Mutating an antibody Fv against a BrnT family toxin

The target is a bacterial protein of the BrnT toxin family. The site addressed here spans helices, strands and connecting loops, and it mixes many acidic side chains with patches of nonpolar surface.

Target sequence: MPLYFFHWTEDIIEHLTLNGVSPDDFETVVMDEASEVTTSRSTGRPVRIGFTDDGRLLLCVFDWIDDQETEIEPRTAYEIHA

The binder is an antibody Fv, made of a heavy (VH) and a light (VL) variable domain.

Starting design: VH: QVQLQESGPGLVKPSETLSLTCTVSGFSVSEYALHWVRQAPGKGLEWLGVIKLGGFVTYNTPFTSRLTISVDTSKNQFSLKLSSVTAADTAVYYCARRSTIYEDHWGQGTLVTVSS VL: EIVLTQSPDFQSVTPKEKVTITCRASQSVFSFLHWYQQKPDQSPKLLIKHAKTLASGIPSRFSGSGSGTDFTLTINSLEAEDAATYYCQQTFRRPWTFGQGTKLEIK

A model of the two together, with the target as the first chain:
């Protein structure tokens, strides 16, 4: 189980709230080992795709803050539909 | 159809371990986060913790040293163990699959009494 | 930990009256606040999700409002079957927390 530190700012929380995504939703997806690991085609940022506690499929985008890839700055997230 | 049901001993002696099982049907325990909530007689709801297999376990702060939540995928069950119980741990214990988008699913609850 | 404080703790009400219950969070939970109804010897039942959206099968006399730290549950024309204890819950940040409850009784 990966262990990350998430660096939340109020601006990012407000952004995610507009998409109905809480910090807990985001962290759930990013920490879930079953989540798909990929990158954003438009920005090259790390992406995780996985399910929230309540069954939504989220796409979560973030930056690594550190070279060891243990600290995350969330950027955006939204529900996707298969 | 989604169903959850708690089971376990209704009486536990002080200082021993309270052990409960939640048996689920209509979904796999590996697909959703699963919660335990309790309610002491005449008192409010108290969130105990959540597990998502392969992802995370989170316990409410007062319980971090005594509470273990685990999953058994072969039996489609998840479990709660609370060590070193006292009379303050007497409560109805609920298991739940929570959803704020779809439907909330709770078990019926099971009373556990801690008494000598 | 985010503390949710409900008001009142208890209210005795007459059928057909309007009832208002409040929930205040110790910090903003944005819209990640939900309301539950619990009748004696039953498991909790979701009434309102995300501050103001009625859960499936819930009568329209129930409504929710608010965002941030101050939230309200309203029962527009109380019915006898609405005698229950009502809880708010936040799902903004773990540990998830419940308010202490508001018990409604029918006069």

Binder residues carry a VH or VL label, and numbering runs sequentially along each chain, not by an antibody scheme. All structures and outcomes here are computed predictions, and none was measured in a laboratory.

In the starting model, VL F30, F32 and F92 cover the target between I13 and P23, while VL R94 and W96 meet target D24. VH K52 forms a salt bridge with target D32, and the third VH binding loop, CDR-H3, lies against target D54 and R56. Each variant is made from the running best, initially this design, and compared with it.

Variant 1. VH Y32K is paired with VH G54R. The tyrosine rests on target G55, and the glycine shares a backbone hydrogen bond with target E33. Predicted affinity decreases, and the starting design stays. The variant cannot be placed reliably on the target, so its contacts are unknown. Losing aromatic packing or glycine's backbone freedom could each be responsible.

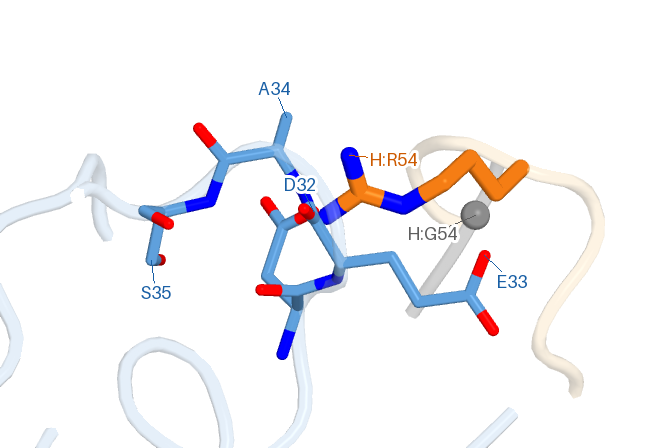
VH G54R overlaid on the earlier pose, with the old residue in gray, the new one in orange and target D32, E33, A34 and S35 in blue. These views use one predicted model apiece and draw its polar contacts as dashes; the text counts only contacts that most of the models share.

Variant 2. VH F56N replaces a CDR-H2 ring that lies against target T28. Predicted affinity is essentially unchanged, and the mutation is not kept. The asparagine hydrogen-bonds to target D32, while nearby VH residues gain contacts with target F51 and D53. These gains may roughly repay the lost packing.

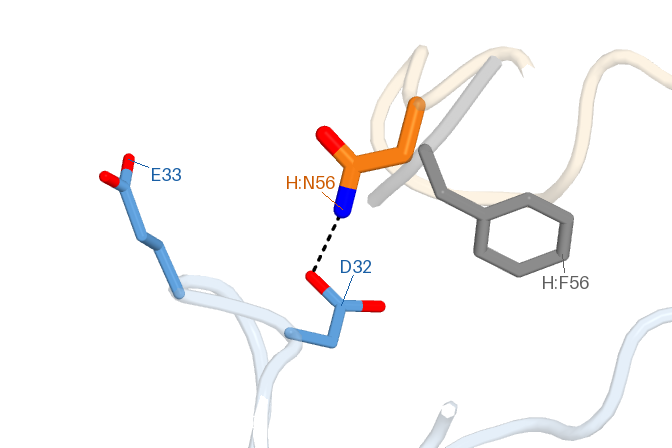
VH F56N near target D32 and E33, with the old binder overlaid on the new pose.

Variant 3. VH G55F and VH S99E enlarge two small residues. The glycine only grazes target M1 and M31 through E33, and the serine brushes target D54. The pair is expected to reduce affinity sharply and is dropped. No dependable binding geometry emerges. Glutamate may be repelled by target D54, and phenylalanine may crowd CDR-H2, but their effects cannot be separated.

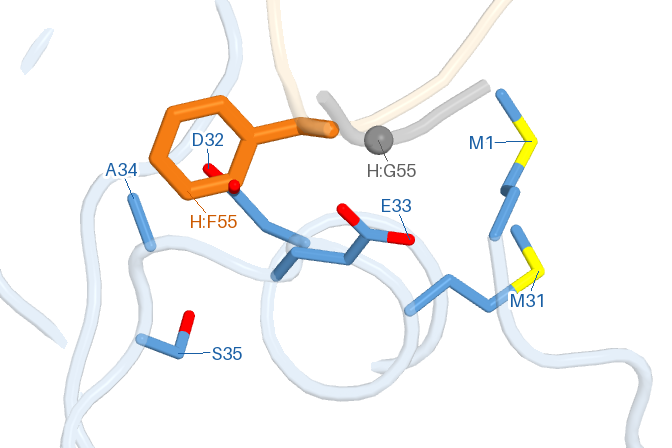
VH G55F overlaid on the earlier pose, beside target M1 and M31 through S35.

Variant 4. VH F56L comes with VH R98S. The phenylalanine contacts target T28, and the arginine lies just within reach of target D53 and D54. This variant underperforms badly in silico and is discarded, with its position on the target uncertain. Since variant 2 tolerates losing the ring, suspicion falls on removing a positive charge near two aspartates. Leucine is not asparagine, however, so either mutation could contribute.

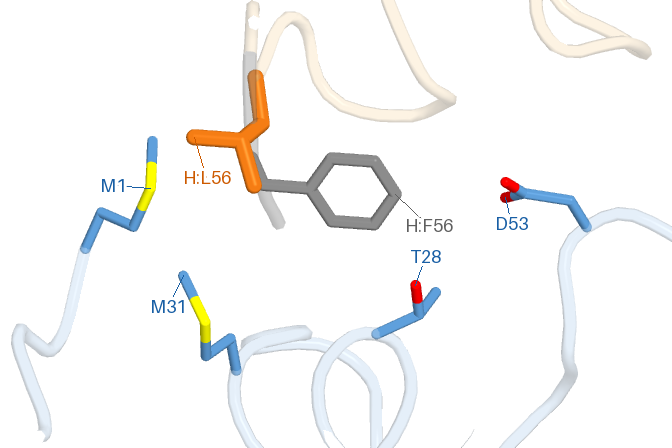
VH F56L with target M1, T28, M31 and D53.

Variant 5. VL R94E reverses a charge in CDR-L3. The arginine forms salt bridges with target D24 and D53, hydrogen-bonds to T28, and also holds D24 through packing and a backbone hydrogen bond. Predicted affinity decreases steeply, so the mutation is rejected. The model finds no convincing complex. A carboxylate between two aspartates would probably turn attraction into repulsion.

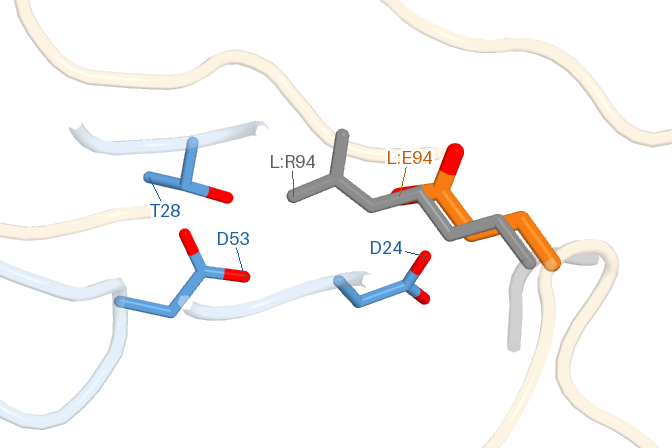
VL R94E overlaid on the earlier pose, among target D24, T28 and D53.

Variant 6. VH S99M alone changes the CDR-H3 serine that lightly touches target D54. It is expected to hurt binding, and serine stays. There is no trustworthy structure to interpret, but a long nonpolar side chain may fit poorly beside the aspartate. A preference for a small residue here would also agree with variant 3.

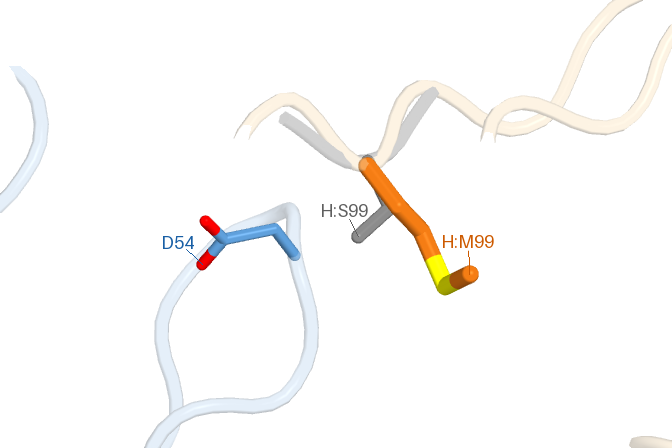
VH S99M beside target D54.

Variant 7. VH K52G is combined with VL F32Y. The lysine pairs with target D32 and leans on F51, while the phenylalanine covers target T17, G20, V21 and S22. Together they are expected to reduce affinity, and neither is kept. The new contacts cannot be assigned with confidence. Removing the whole lysine side chain is the more drastic change, although the added hydroxyl cannot be cleared of blame.

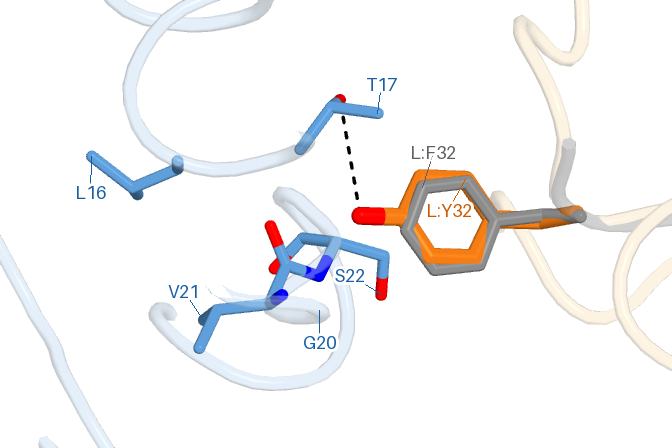
VL F32Y with target L16, T17, G20, V21 and S22.

Variant 8. VL F32W enlarges the same CDR-L1 ring over target T17 and the G20 to S22 loop. Predicted affinity increases, and this becomes the running best. Tryptophan keeps the packing and adds a hydrogen bond to target T17. Elsewhere, VH K52 gains a hydrogen bond to the target F51 backbone, VH S99 gains one to target D54, and VH F56 reaches target M1. The indole probably suits this patch because it offers both a broad face and a hydrogen-bond donor.

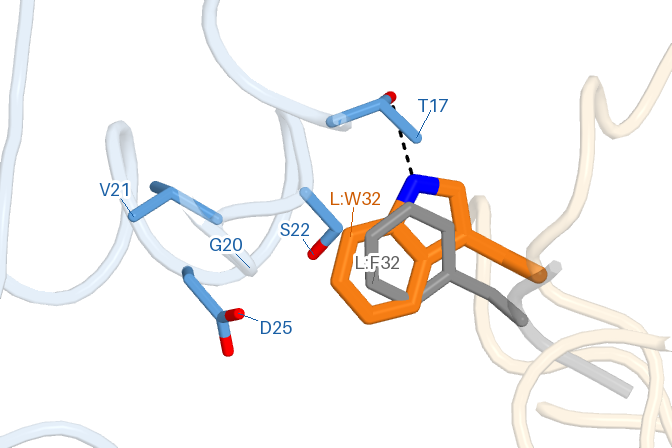
VL F32W with target T17, G20, V21, S22 and D25.

Variant 9. VH Y102E replaces a CDR-H3 tyrosine that, in the running best, lies against target R56 and hydrogen-bonds to E79. Predicted affinity holds about level, and tyrosine stays. The glutamate makes no lasting contact. VH K52 also loses its salt bridge and its hydrogen bond, and VH S99 loses its bond to target D54. The contacts do not explain why these losses cost so little.

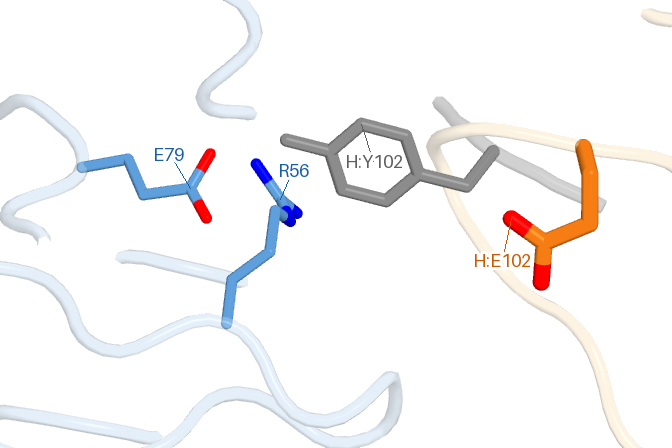
VH Y102E near target R56 and E79.

Variant 10. VL R94K changes the shape of the positive residue that bridges target D24 and D53 and hydrogen-bonds to T28. It is expected to enhance affinity and is carried forward with VL F32W. Lysine retains these interactions and adds a backbone hydrogen bond to target D24, which arginine makes in the starting model but not in variant 8. VL W96 loses its own bond to that aspartate. Alongside variant 5, this suggests that positive charge matters here and that the shorter lysine fits more comfortably.

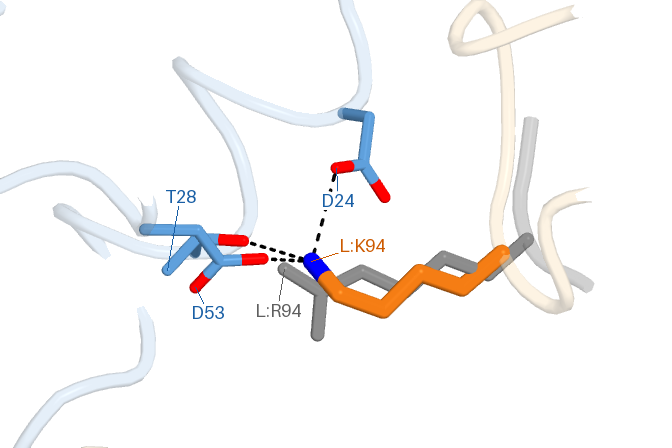
VL R94K among target D24, T28 and D53.

Variant 11. VH Y102L removes the tyrosine now resting on target R56 and E79 and hydrogen-bonded to the latter. The variant underperforms in silico and is set aside. Leucine finds no stable partner, contact with target D54 shifts from VH S99 to VH T100, and VL W96 regains its bond to target D24. Losing the tyrosine's contacts cannot be the whole explanation, because glutamate loses them too. A polar residue may simply suit these charged surroundings better.

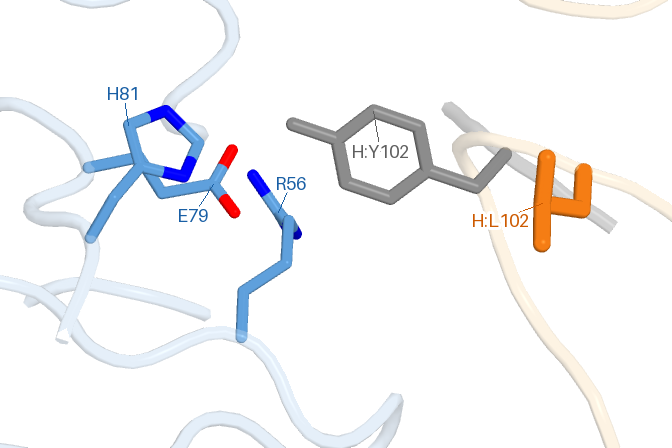
VH Y102L near target R56, E79 and H81.

Variant 12. VH T100N alters a CDR-H3 residue that only skims target D54 in the running best. Predicted affinity barely moves, so threonine remains. The asparagine makes a backbone hydrogen bond with target D54. Threonine does the same in variant 11, which suggests that this bond owes little to the new side chain.

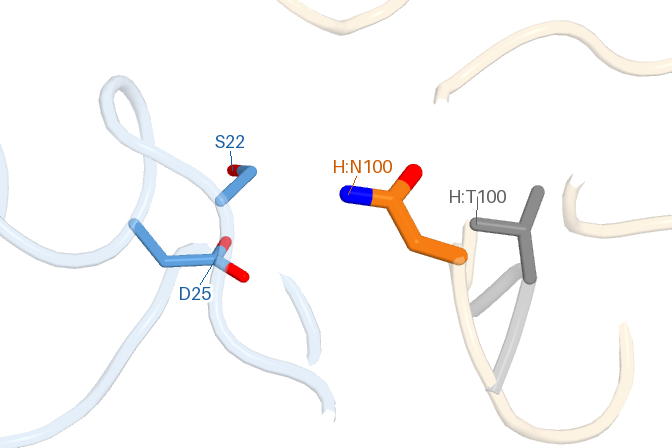
VH T100N with target S22 and D25.

Variant 13. VL W96R replaces a CDR-L3 tryptophan in marginal contact with target D24 and D53. It is expected neither to help nor to hurt and is not adopted. Arginine forms salt bridges with both aspartates. VL K94 already engages them, so another positive charge may gain only enough to offset the cost of shedding water and losing the ring.

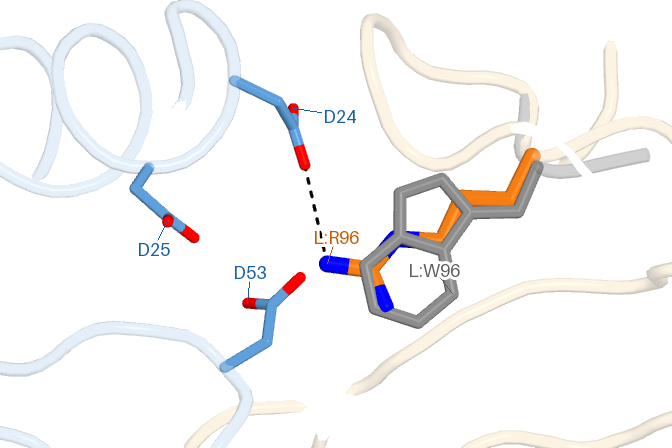
VL W96R near target D24, D25 and D53.

Variant 14. VL F30Y adds a hydroxyl to the ring lying on the target helix at E10, I13 and E14. The variant performs about equally in silico, leaving the running best unchanged. Tyrosine still covers target I13 and E14 but no longer E10. It gains no hydrogen bond to the target, so the shared ring probably does the useful work.

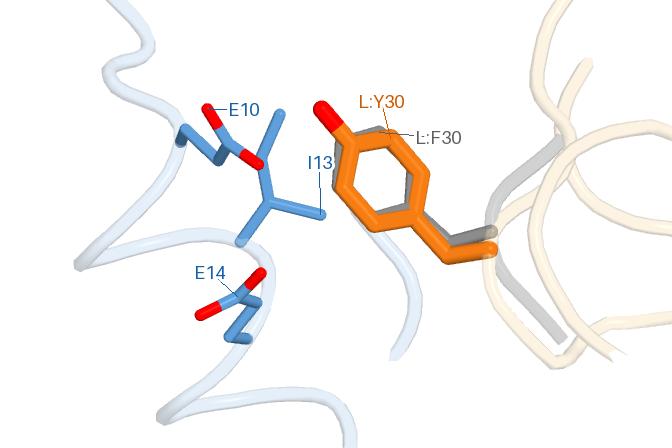
VL F30Y against target E10, I13 and E14.

Variant 15. VH E31D accompanies VL R93F. The glutamate scarcely reaches target G55, and the arginine forms a salt bridge with target E27. Predicted affinity increases, and both mutations enter the running best. The aspartate has no persistent contact, while the phenylalanine settles against target P23 and E27. VH H35 gains a hydrogen bond to the target D53 backbone as VH A33 loses one, and VL W96 bonds to target D24 again. Packing a ring against proline may be worth more than the salt bridge, but neither mutation is tested alone.

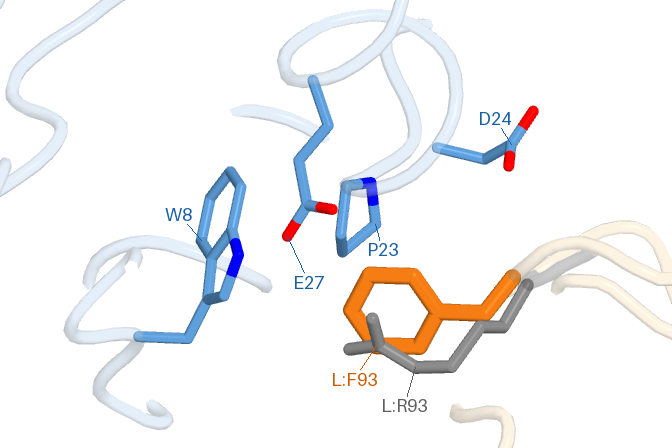
VL R93F with target W8, P23, D24 and E27.

Variant 16. VH I101G removes the CDR-H3 side chain that sits against target G20 and R56. It is expected to hurt binding severely, and isoleucine is retained. Glycine has no steady hold on the target, and the contacts of VH H35 with target D53 and VH S99 with target D54 disappear too. Isoleucine probably both fills space and steadies the loop, whereas glycine leaves a gap and adds flexibility.

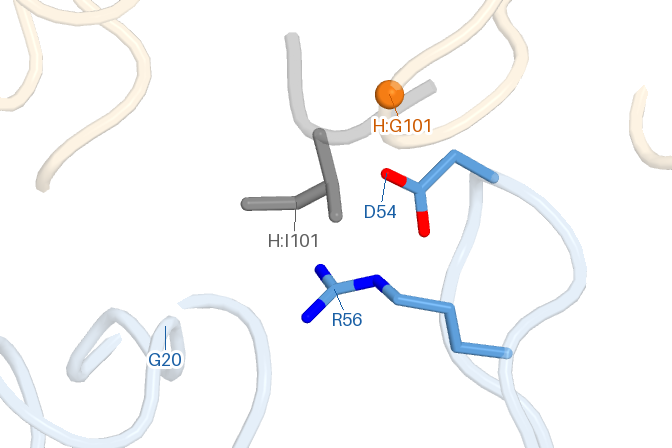
VH I101G with target G20, D54 and R56.

Variant 17. VH A33K is tried with VL F30Y. The alanine sits against target D53, and the phenylalanine against target E10, I13 and E14. Predicted affinity decreases greatly, and the pair is rejected. Lysine forms a salt bridge with target D53 and hydrogen-bonds to the backbone of F51 and T52, but VH K52 loses its own bond to target F51 and its packing on T28 and D32. The tyrosine behaves as in variant 14, where it is neutral, making VH A33K the likelier cause. The long side chain may crowd a tight space despite its attractive contacts.

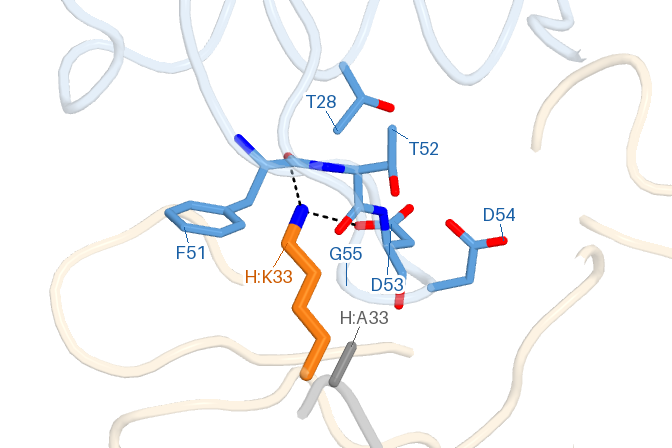
VH A33K with target T28 and F51 through G55.

The overall best is variant 15, which carries VH E31D and VL F32W, R93F and R94K. Its predicted affinity is far higher than that of the starting design, and its interface is modelled with confidence.

Final design: VH: QVQLQESGPGLVKPSETLSLTCTVSGFSVSDYALHWVRQAPGKGLEWLGVIKLGGFVTYNTPFTSRLTISVDTSKNQFSLKLSSVTAADTAVYYCARRSTIYEDHWGQGTLVTVSS VL: EIVLTQSPDFQSVTPKEKVTITCRASQSVFSWLHWYQQKPDQSPKLLIKHAKTLASGIPSRFSGSGSGTDFTLTINSLEAEDAATYYCQQTFFKPWTFGQGTKLEIK

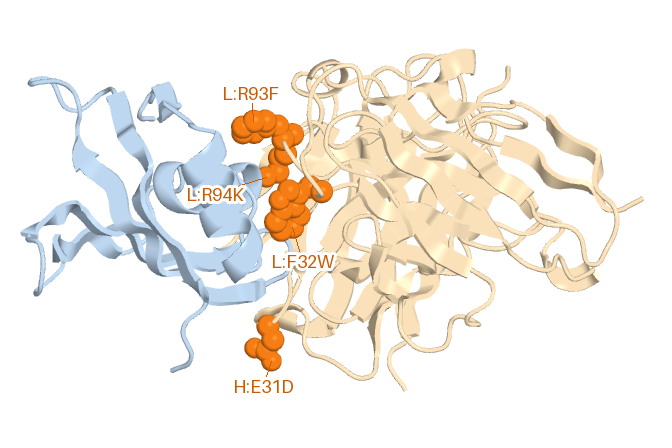
The final complex, with the target in pale blue, the binder in pale orange and side chains that differ from the start as orange spheres.

Against this target, the predictions favor aromatic VL residues over the helices and adjoining loop. Tryptophan at VL 32 covers target T17 and G20 to S22, phenylalanine or tyrosine at VL 30 lies on target I13 and E14, and VL F92, never varied, touches target I13 and P23. Phenylalanine at VL 93 extends this surface, although its benefit is seen only together with VH E31D. Between target D24 and D53, the predictions favor a positive charge at VL 94, with lysine ahead of arginine.

On VH, they favor keeping the hydrophobic bulk of I101, a small serine at 99, probably a small residue at 33, and tyrosine or glutamate over leucine at 102. VH K52 also looks worth keeping against target D32 and F51, though it is never changed alone. They argue against an acid at VL 94, glycine at VH 101 and long side chains at VH 33 or 99. Although the site is acidic, extra positive residues bring no predicted gain in the variants tried, so a new salt bridge has to be weighed against the space it takes and the contacts it displaces.